# Fitting an antibody to a BON domain

How do you cover a surface that is both greasy and charged? This site, on a BON domain-containing protein from Hymenobacter, mixes aromatic and aliphatic side chains with an arginine and several acids. A binder must bury the nonpolar parts without stranding a charge.

The target: MSTPTRPPPGSPLCPPQPDFALAERIRNRYFWSASLNNQEIEVLVEKGHATLTGTVETWLDREQATYAAYDAGASFVDNDLLISPDHGL

The starting antibody Fv: VH: QVQLQQSGPGLVKPSQTLSLTCAISGDSITNGLQSWNWIRQSPSRGLEWLGRILYMKIWINDYALSVKSRITINPDTSKNQFSLQLNSVTPEDTAVYYCARVDLLLDGVFDIWGQGTLVTVSS VL: DIQMTQSPSSLSASVGDRVTITCRASQTINKLLAWYQQKPGKAPKLLIYAADTLQSGVPSRFSGSGSGTDFTLTISSLQPEDFATYYCQQQQNSWTFGQGTKVEIK

Here is the predicted structure of the unmutated complex.
């Protein structure tokens, strides 16, 4: 959506890279999450659809990663994360 | 004590929609540490997970690839229930259908099951 | 999907026997493997999860082991109530089950 408050001349603010920006928002949520910031989560976004790959320690982490991607604005999340517990105990 | 009670018709004609309901007592369908699942069992396919829903401030769905094009699982929070709809059924969809709870703190295991409902797809 | 293969498909045993059932995954699942017991007309019952953790209320004669792709359920001394079908389930992604192992009285 274009806004009447377009920024000063010389700034290309209108056509962002929404998939790149969304991927950055998702990664930022993982970075600030106490449970996810030490996990190996890779994010790919195509046309608002996020694909999550890599590993997390628990099923709860896996689902929290899905929620965080939706909260960041993904229209669909394909969660391909695998569970890899640190200790097995 | 958590219990799952199933209901729905046991006979469905080919090409129609299979519909089942699972009522939850002793737990809430919006419990974010639990997911609510459908599984079926037949002689030809054995035990087969079909899909699940999970509430984490929003509803999150996940469906098995084999049925993804035909399946819908919906919550009804006012009745503390969730449903299964499987479209365009064939006789190969004849099975005992179970609803089941997955406890996310136990690493994704089915710890509580409904009683099972035999659904026969036949003309 | 991760395929789960159980062996044997059936076995006959006497009360008191040591029974061993194996389960193999088509790719590594770390320790994310559960075992279930099912009796005729009943839903499956969880016995073991995370390969070797015994569910509350399950008798200690049941034990599990394994990691990666190869897993084992052991019943150290078979009891009359243990005649049932046993299934393994991978707990990783798009959950799948083994085809079952029927334990019958000899």
């Amino acid at each position: 959506m274009s806004t009447p408050t377009r920024p000063p001349p010389g700034s290309p603010l209108c056509p962002p890279q929404p998939d790149f920006a969304l991927a950055e928002r998702i990664r930022n949520r993982y970075f600030w999450s106490a449970s996810l910031n030490n996990q190996e989560i890779e994010v790919l976004v195509e046309k608002g659809h996020a694909t999550l790959t890599g590993t997390v320690e628990t099923w709860l982490d896996r689902e929290q990663a899905t929620y965080a991607a939706y909260d960041a604005g993904a229209s669909f999340v394909d969660n391909d994360l695998l569970i890899s517990p640190d200790h097995g105990l | 004590q958590v219990q799952l009670q199933q209901s729905g018709p046991g006979l469905v004609k080919p090409s129609q929609t299979l519909s089942l309901t699972c009522a939850i007592s002793g737990d809430s369908i919006t419990n974010g540490l639990q997911s609510w699942n459908w599984i079926r069992q037949s002689p030809s396919r054995g035990l087969e997970w079909l899909g699940r829903i999970l509430y984490m401030k929003i509803w999150i769905n996940d469906y098995a690839l084999s049925v993804k094009s035909r399946i819908t699982i919906n919550p009804d929070t006012s009745k503390n229930q969730f449903s299964l709809q499987l479209n365009s059924v064939t006789p190969e969809d004849t099975a005992v259908y179970y609803c089941a709870r997955v406890d996310l703190l136990l690493d994704g295991v089915f710890d509580i099951w409904g009683q099972g409902t035999l659904v026969t797809v036949s003309s | 999907d991760i395929q789960m293969t159980q062996s044997p498909s059936s076995l006959s045993a006497s009360v008191g026997d040591r029974v061993t059932i194996t389960c193999r995954a088509s790719q590594t699942i770390n320790k994310l493997l559960a075992w279930y017991q099912q009796k005729p007309g009943k839903a499956p019952k969880l016995l073991i999860y995370a390969a070797d953790t015994l569910q509350s209320g399950v008798p200690s004669r049941f034990s599990g082991s394994g990691s990666g792709t190869d897993f084992t359920l052991t019943i150290s001394s078979l009891q009359p109530e243990d005649f049932a079908t046993y299934y393994c389930q991978q707990q990783q992604n798009s959950w799948t089950f083994g085809q079952g192992t029927k334990v019958e009285i000899k």

Residues are numbered sequentially along each chain, not by an antibody numbering scheme. Every structure and binding outcome here is a prediction, with no experiment behind it. Each design mutates the best so far, called the reference.

## Design 1

Is heavy-chain Arg52Tyr/Met56Leu with light-chain Lys31Asn/Ser94Arg predicted to bind more tightly than the start? Heavy-chain Arg52 pairs with target Glu63 but sits near target Arg62, and Met56 lies against target Glu63, Gln64 and Tyr67. Neither light-chain residue makes steady contact.

Result: Yes, more tightly in the model, and this becomes the reference. Heavy-chain Tyr52 hydrogen-bonds to target Arg62 and Glu63, and heavy-chain Asp62 also pairs with that arginine. Light-chain Arg94 forms salt bridges with target Asp78 and Asp80. Better charge matching is plausible, though no single mutation can take credit.

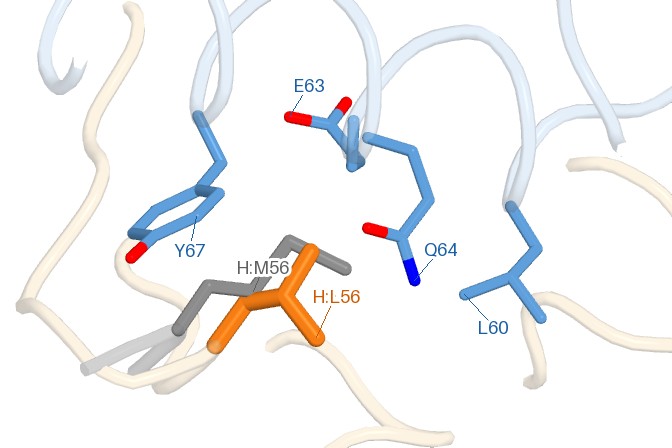
Heavy-chain Met56Leu beside target Leu60, Glu63, Gln64 and Tyr67, with the old side chain gray, the new orange and the target blue. The close-ups each come from a single predicted structure, whose polar contacts are dashed; some don't hold up in repeat predictions, and the text doesn't count them.

## Design 2

Is light-chain Trp95Tyr a stronger or weaker predicted binder than the reference? The tryptophan rests against target Trp59.

Result: Neither; predicted binding is about equivalent, and the reference stays. Tyrosine keeps the contact, so a smaller aromatic ring appears sufficient.

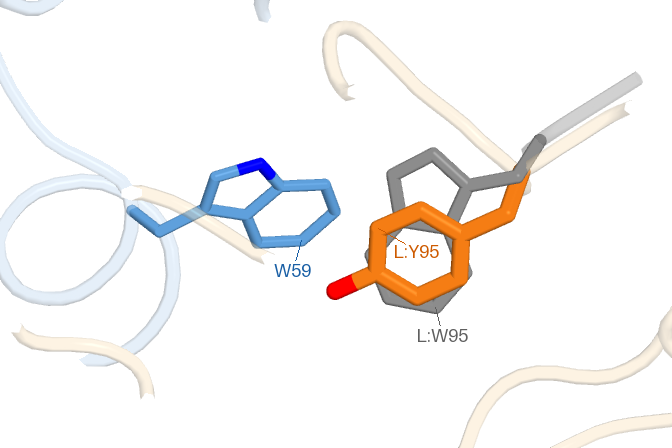
Light-chain Trp95Tyr beside target Trp59.

## Design 3

Does heavy-chain Leu56Ile/Ile58Arg/Asp107Leu with light-chain Asn93Arg weaken or strengthen modelled binding? The heavy-chain residues touch target Glu63 and Gln64, Tyr67 and Tyr70, and Trp59, respectively. Light-chain Asn93 hydrogen-bonds to target Arg62.

Result: Predicted binding weakens greatly. Light-chain Arg93 reaches target Asp78 and Asp80 but sits near target Arg62, while heavy-chain Leu107 loses a hydrogen bond to the target's Trp59 backbone. Crowded positive charge may offset the new salt bridges.

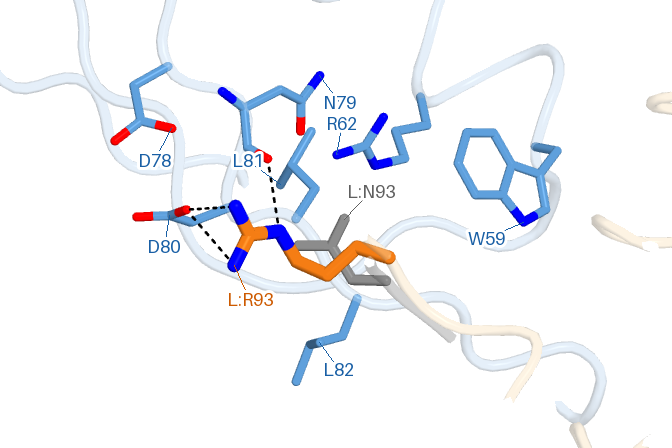
Light-chain Asn93Arg among target Arg62, Asp78 and Asp80.

## Design 4

Is heavy-chain Leu56Trp/Ile60Met/Leu104Met with light-chain Asn31Trp expected to bind more tightly? The heavy-chain residues cover target Glu63 and Gln64, Thr66 and Tyr67, and Trp59, respectively. Light-chain Asn31 grazes target Pro85.

Result: No, far less tightly by prediction. Heavy-chain Met60 adds target Tyr70, and light-chain Trp31 settles against target Pro85 and His87. These extra contacts leave the loss unexplained.

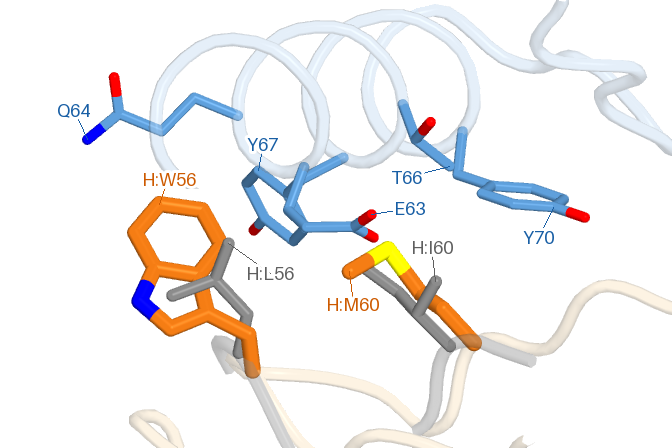
Heavy-chain Ile60Met/Leu56Trp along target Glu63, Gln64, Thr66, Tyr67 and Tyr70.

## Design 5

Does heavy-chain Leu104Arg with light-chain Asn30Val/Asn31Gln/Leu32Thr make a stronger or weaker predicted binder? Heavy-chain Leu104 touches target Trp59. Light-chain Asn30 hydrogen-bonds to the target's Ile83 backbone, while Asn31 skims target Pro85 and Leu32 contacts target Ile83.

Result: A weaker one, as modelled. Heavy-chain Arg104 pairs with target Glu63, but both light-chain contacts with target Ile83 disappear. The salt bridge may not repay that loss.

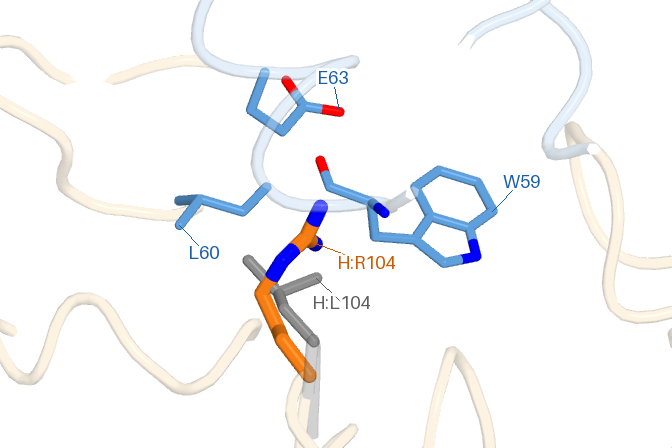
Heavy-chain Leu104Arg beside target Trp59, Leu60 and Glu63.

## Design 6

Does light-chain Gln91Asn weaken or strengthen predicted binding? This residue hydrogen-bonds through its backbone to target Trp59.

Result: It strengthens predicted binding and becomes the reference. The backbone bond survives. Heavy-chain Tyr52 and Leu104 now press against target Glu63, and heavy-chain Lys68 against target Phe76, although heavy-chain Asp107 and light-chain Asn30 lose hydrogen bonds. The shorter amide may let the interface settle differently.

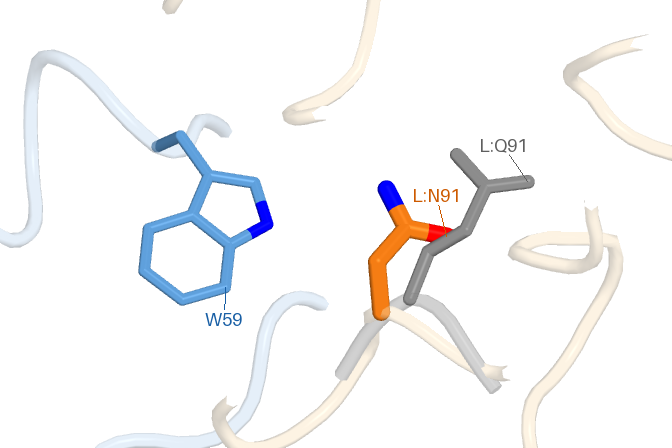
Light-chain Gln91Asn beside target Trp59.

## Design 7

Is heavy-chain Leu56Asn predicted to bind more tightly than the new reference? The leucine now spans target Glu63, Gln64 and Tyr67.

Result: No, about as tightly in the model, so the reference stands. Asparagine retains only target Tyr67, suggesting that the other two contacts contribute little.

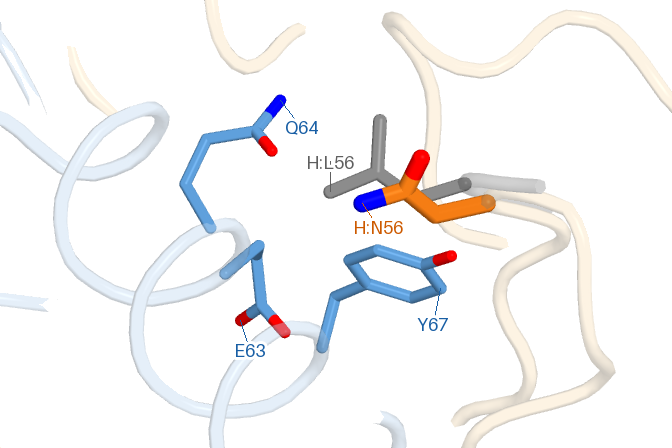
Heavy-chain Leu56Asn near target Glu63, Gln64 and Tyr67.

## Design 8

Is heavy-chain Ile60Val/Leu105Phe with light-chain Asn31Leu/Arg94Asn a stronger or weaker predicted binder? Heavy-chain Ile60 covers target Thr66 and Tyr67, and Leu105 brushes target Leu60. Light-chain Asn31 grazes target Pro85, and Arg94 bridges target Asp78 and Asp80.

Result: A much weaker one, by prediction. Heavy-chain Phe105 gains packing on target Leu60, but Val60 hardly reaches the helix and the light-chain salt bridges vanish. Both losses probably contribute.

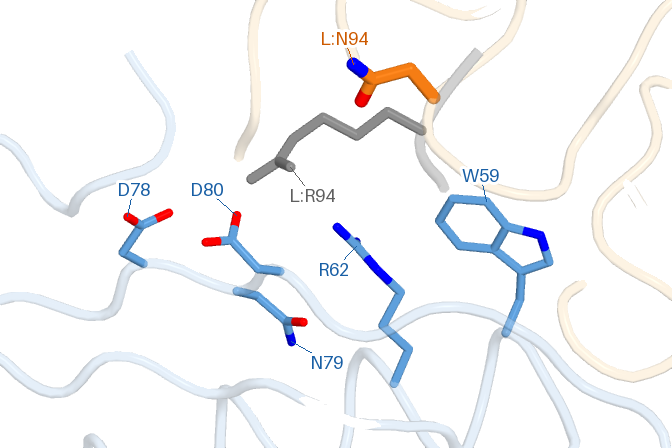
Light-chain Arg94Asn near target Arg62, Asp78 and Asp80.

## Design 9

Does heavy-chain Leu104Gly weaken or strengthen computed binding? The leucine nestles against target Trp59, Leu60 and Glu63.

Result: Computed binding weakens. Glycine scarcely touches the target, and light-chain Asn91 loses its bond to target Trp59. Heavy-chain Ser35 and Val102 pick up that tryptophan but apparently cannot replace the leucine's nonpolar bulk.

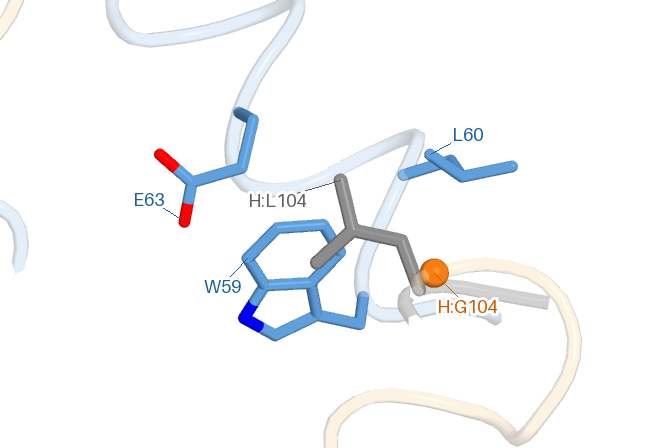
Heavy-chain Leu104Gly beside target Trp59, Leu60 and Glu63.

## Design 10

Is heavy-chain Tyr52Arg/Leu104Ile/Gly108Asp with light-chain Gln92His expected to bind more tightly? Heavy-chain Tyr52 bonds to target Arg62 and Glu63, while Leu104 and, faintly, Gly108 touch target Trp59. Light-chain Gln92 lies on target Leu82 and Ile83, hydrogen-bonding to the latter's backbone.

Result: No, predicted binding is far weaker. The model finds no reliable placement for the antibody, so contacts cannot tell us why.

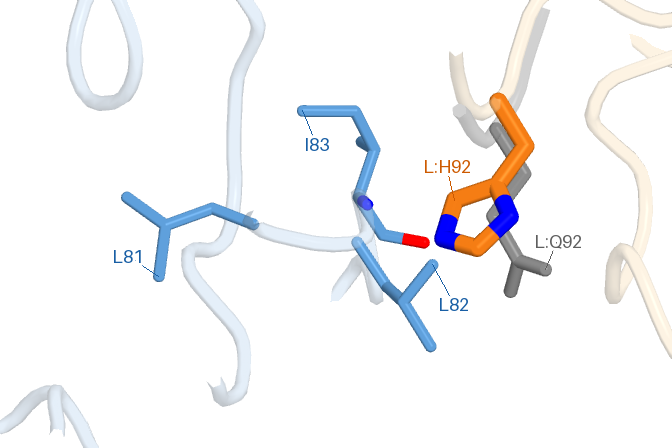
Light-chain Gln92His near target Leu81, Leu82 and Ile83, with the variant laid onto the earlier design's pose.

## Design 11

Is heavy-chain Leu56Ile a stronger or weaker predicted binder? The leucine contacts target Glu63, Gln64 and Tyr67.

Result: Neither; it is roughly equivalent by prediction, and the reference is kept. Isoleucine gives up only target Gln64, so this position again looks tolerant.

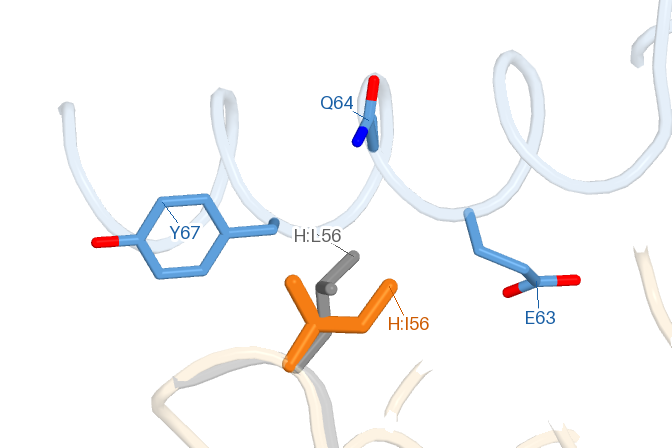
Heavy-chain Leu56Ile beside target Glu63, Gln64 and Tyr67.

## Design 12

Does heavy-chain Tyr52Lys/Leu54Glu/Leu56Gln with light-chain Arg94Lys weaken or strengthen modelled binding? All three heavy-chain residues touch target Glu63, and light-chain Arg94 pairs with target Asp78 and Asp80.

Result: Modelled binding weakens sharply. Heavy-chain Lys52 pairs with target Glu63 but approaches target Arg62, and heavy-chain Glu54 puts acid beside acid. Light-chain Lys94 misses both aspartates, suggesting that charge alone cannot replace arginine's reach and forked tip.

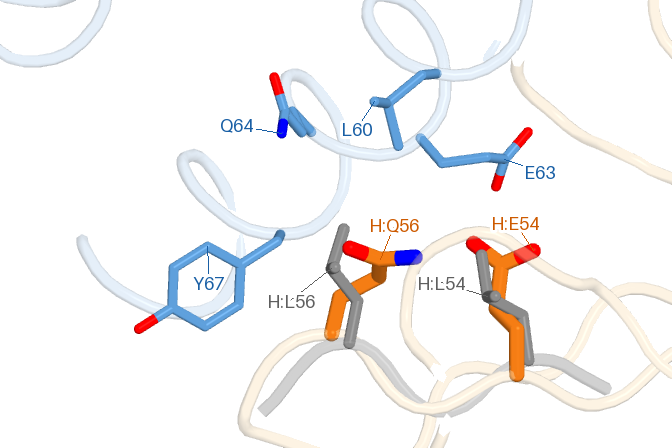
Heavy-chain Leu56Gln/Leu54Glu near target Leu60, Glu63, Gln64 and Tyr67.

## Design 13

Is heavy-chain Tyr52Arg/Lys57Gly/Asp103Asn with light-chain Gln92Gly predicted to bind more tightly? Heavy-chain Tyr52 bonds to target Arg62 and Glu63, Lys57 leans on target Tyr67, and Asp103 has no steady partner. Light-chain Gln92 holds target Leu82 and Ile83.

Result: No, much less tightly in the model. Heavy-chain Arg52 pairs with target Glu63 but again faces target Arg62. Both glycines shed packing, though light-chain Gly92 keeps its backbone bond to target Ile83. Repulsion and lost surface may both matter.

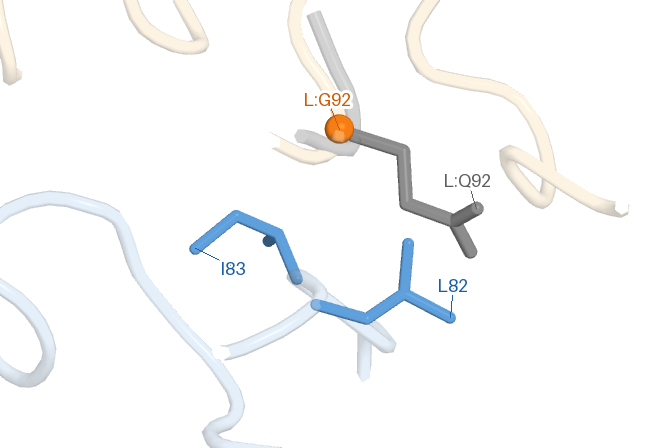
Light-chain Gln92Gly beside target Leu82 and Ile83.

## Design 14

Does heavy-chain Gly32Arg/Leu104Lys with light-chain Asn30Gln/Asn93Asp make a stronger or weaker predicted binder? Heavy-chain Gly32 grazes target Leu60, which Leu104 covers along with Trp59 and Glu63. Light-chain Asn30 skims target Ile83 and Ser84, and Asn93 touches target Leu82.

Result: A far weaker one, as computed, with no dependable binding orientation. Placing charges against nonpolar surface could be costly, but that remains a guess.

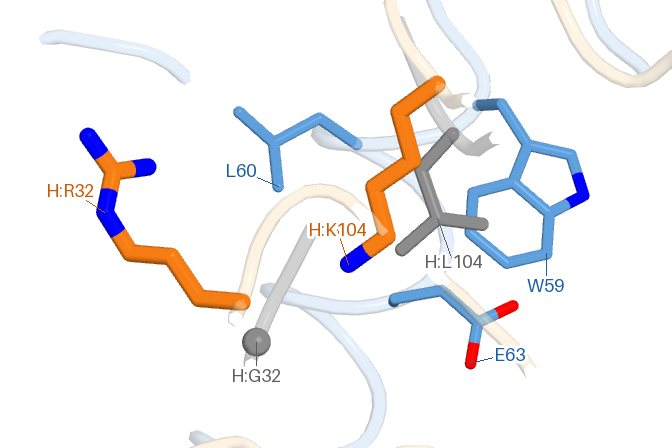
Heavy-chain Leu104Lys/Gly32Arg with target Trp59, Leu60 and Glu63.

## Design 15

Does heavy-chain Tyr52Arg/Leu56Met with light-chain Asn31Lys/Gln92Lys weaken or strengthen predicted binding? Both heavy-chain residues touch target Glu63. Light-chain Asn31 brushes target Pro85, and Gln92 holds target Leu82 and Ile83.

Result: Predicted binding weakens substantially. Three mutations restore starting residues, and heavy-chain Arg52 lacks the tyrosine's bond to target Arg62. Light-chain Lys92 keeps target Leu82 but releases Ile83, probably adding to the cost.

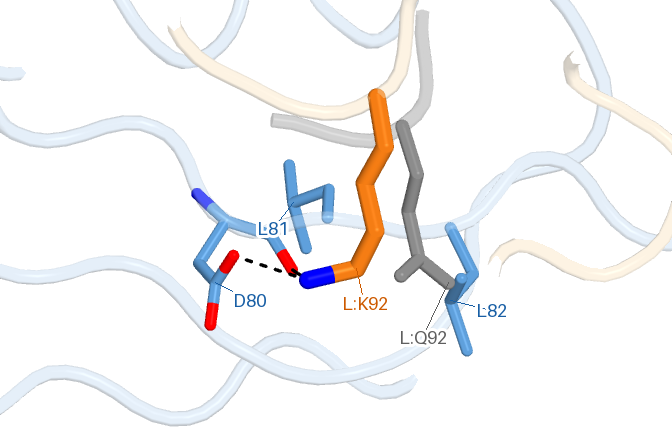
Light-chain Gln92Lys near target Asp80, Leu81 and Leu82, with the old binder laid onto the new pose.

## Design 16

Is light-chain Arg94Glu expected to bind more tightly? The arginine sits near target Arg62, pairs with target Asp78 and Asp80, and hydrogen-bonds to the target's Asn79 backbone.

Result: No, less tightly by prediction. Glutamate loses those interactions, and heavy-chain Tyr52 and Asp62 lose their bonds to target Arg62. This lone mutation suggests that the arginine supports a wider polar network.

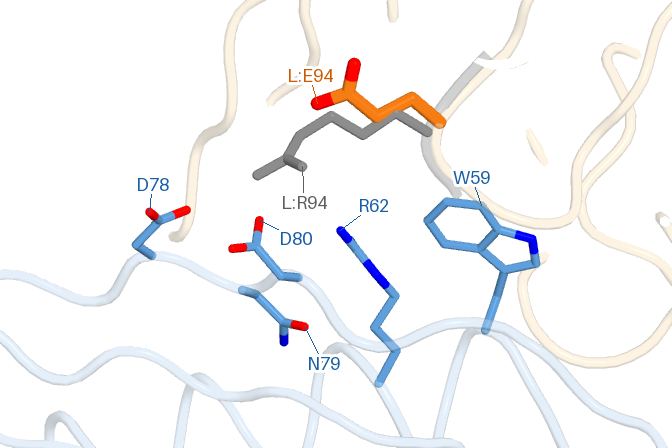
Light-chain Arg94Glu near target Arg62, Asp78, Asn79 and Asp80.

## Design 17

Is heavy-chain Leu56Phe with light-chain Leu32Val/Arg94Ser/Trp95Phe a stronger or weaker predicted binder? Heavy-chain Leu56 spans target Glu63, Gln64 and Tyr67. The light-chain residues engage target Ile83 and Pro85, Asp78 and Asp80, and Trp59, respectively.

Result: A much weaker one, as modelled. The new hydrophobic residues keep most contacts, but light-chain Ser94 reaches neither aspartate and light-chain Gln92 loosens from target Ile83. These losses are the likeliest causes.

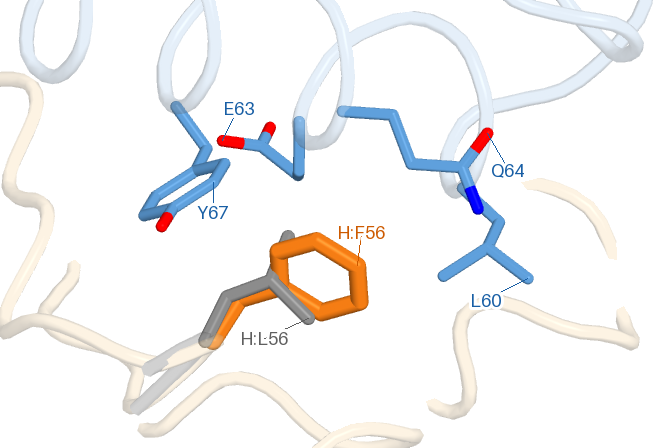
Heavy-chain Leu56Phe near target Leu60, Glu63, Gln64 and Tyr67.

## Design 18

Does heavy-chain Gly32Arg/Asp107Gly/Gly108Pro with light-chain Asn91Val weaken or strengthen computed binding? Heavy-chain Gly32 skims target Leu60, while Asp107 and Gly108 graze target Trp59. Light-chain Asn91 bonds to that tryptophan through its backbone.

Result: Computed binding weakens greatly. Heavy-chain Pro108 meets target Trp59, but light-chain Val91 loses the hydrogen bond, and heavy-chain Leu33 and Leu104 leave target Leu60. Altered loop shapes may be responsible.

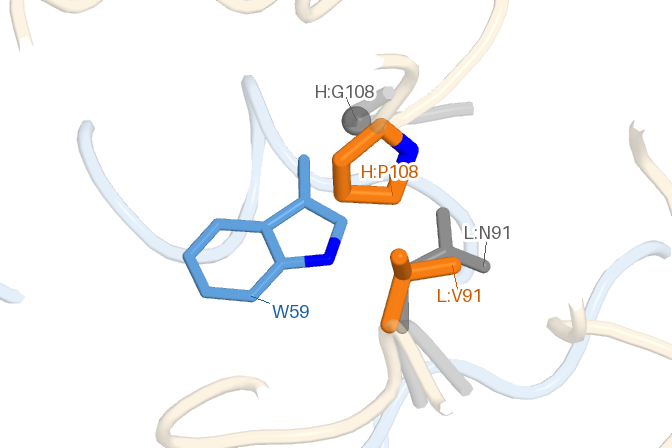
Light-chain Asn91Val and heavy-chain Gly108Pro beside target Trp59.

## What this target wants

Design 6 is the best overall, carrying heavy-chain Arg52Tyr/Met56Leu and light-chain Lys31Asn/Gln91Asn/Ser94Arg. It is predicted to bind far better than the start, with moderate confidence in the modelled interface.

Its sequence: VH: QVQLQQSGPGLVKPSQTLSLTCAISGDSITNGLQSWNWIRQSPSRGLEWLGYILYLKIWINDYALSVKSRITINPDTSKNQFSLQLNSVTPEDTAVYYCARVDLLLDGVFDIWGQGTLVTVSS VL: DIQMTQSPSSLSASVGDRVTITCRASQTINNLLAWYQQKPGKAPKLLIYAADTLQSGVPSRFSGSGSGTDFTLTISSLQPEDFATYYCQQNQNRWTFGQGTKVEIK

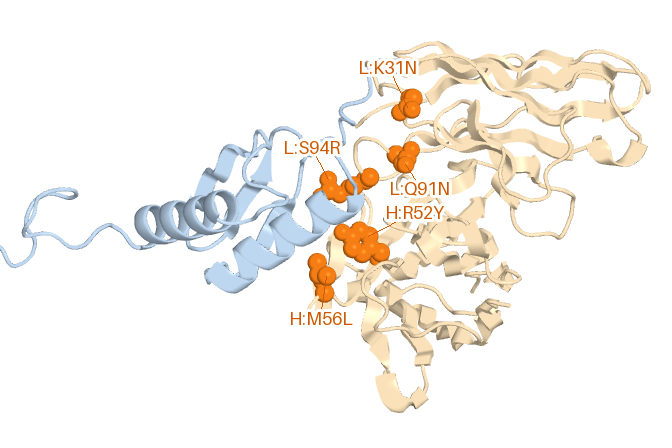
The final complex, with the target pale blue, the binder pale orange and side chains that differ from the start as orange spheres.

Around target Trp59, the predictions favor leucine over glycine at heavy-chain 104, asparagine over glutamine at light-chain 91, and either tryptophan or tyrosine at light-chain 95. Target Asp78 and Asp80 are best served by arginine at light-chain 94.

Neutral, hydrogen-bonding heavy-chain Tyr52 appears to suit the target's Arg62 and Glu63 pair, and light-chain Gln92 its Ile83 backbone, though neither was changed alone. Heavy-chain Ile58 and Ile60 supply nonpolar cover for target Tyr67, while heavy-chain 56 accepts leucine, isoleucine or asparagine.

The predictions argue against crowding more positive charge near target Arg62, placing an acid beside the target's acids, or giving up established packing for bulk elsewhere.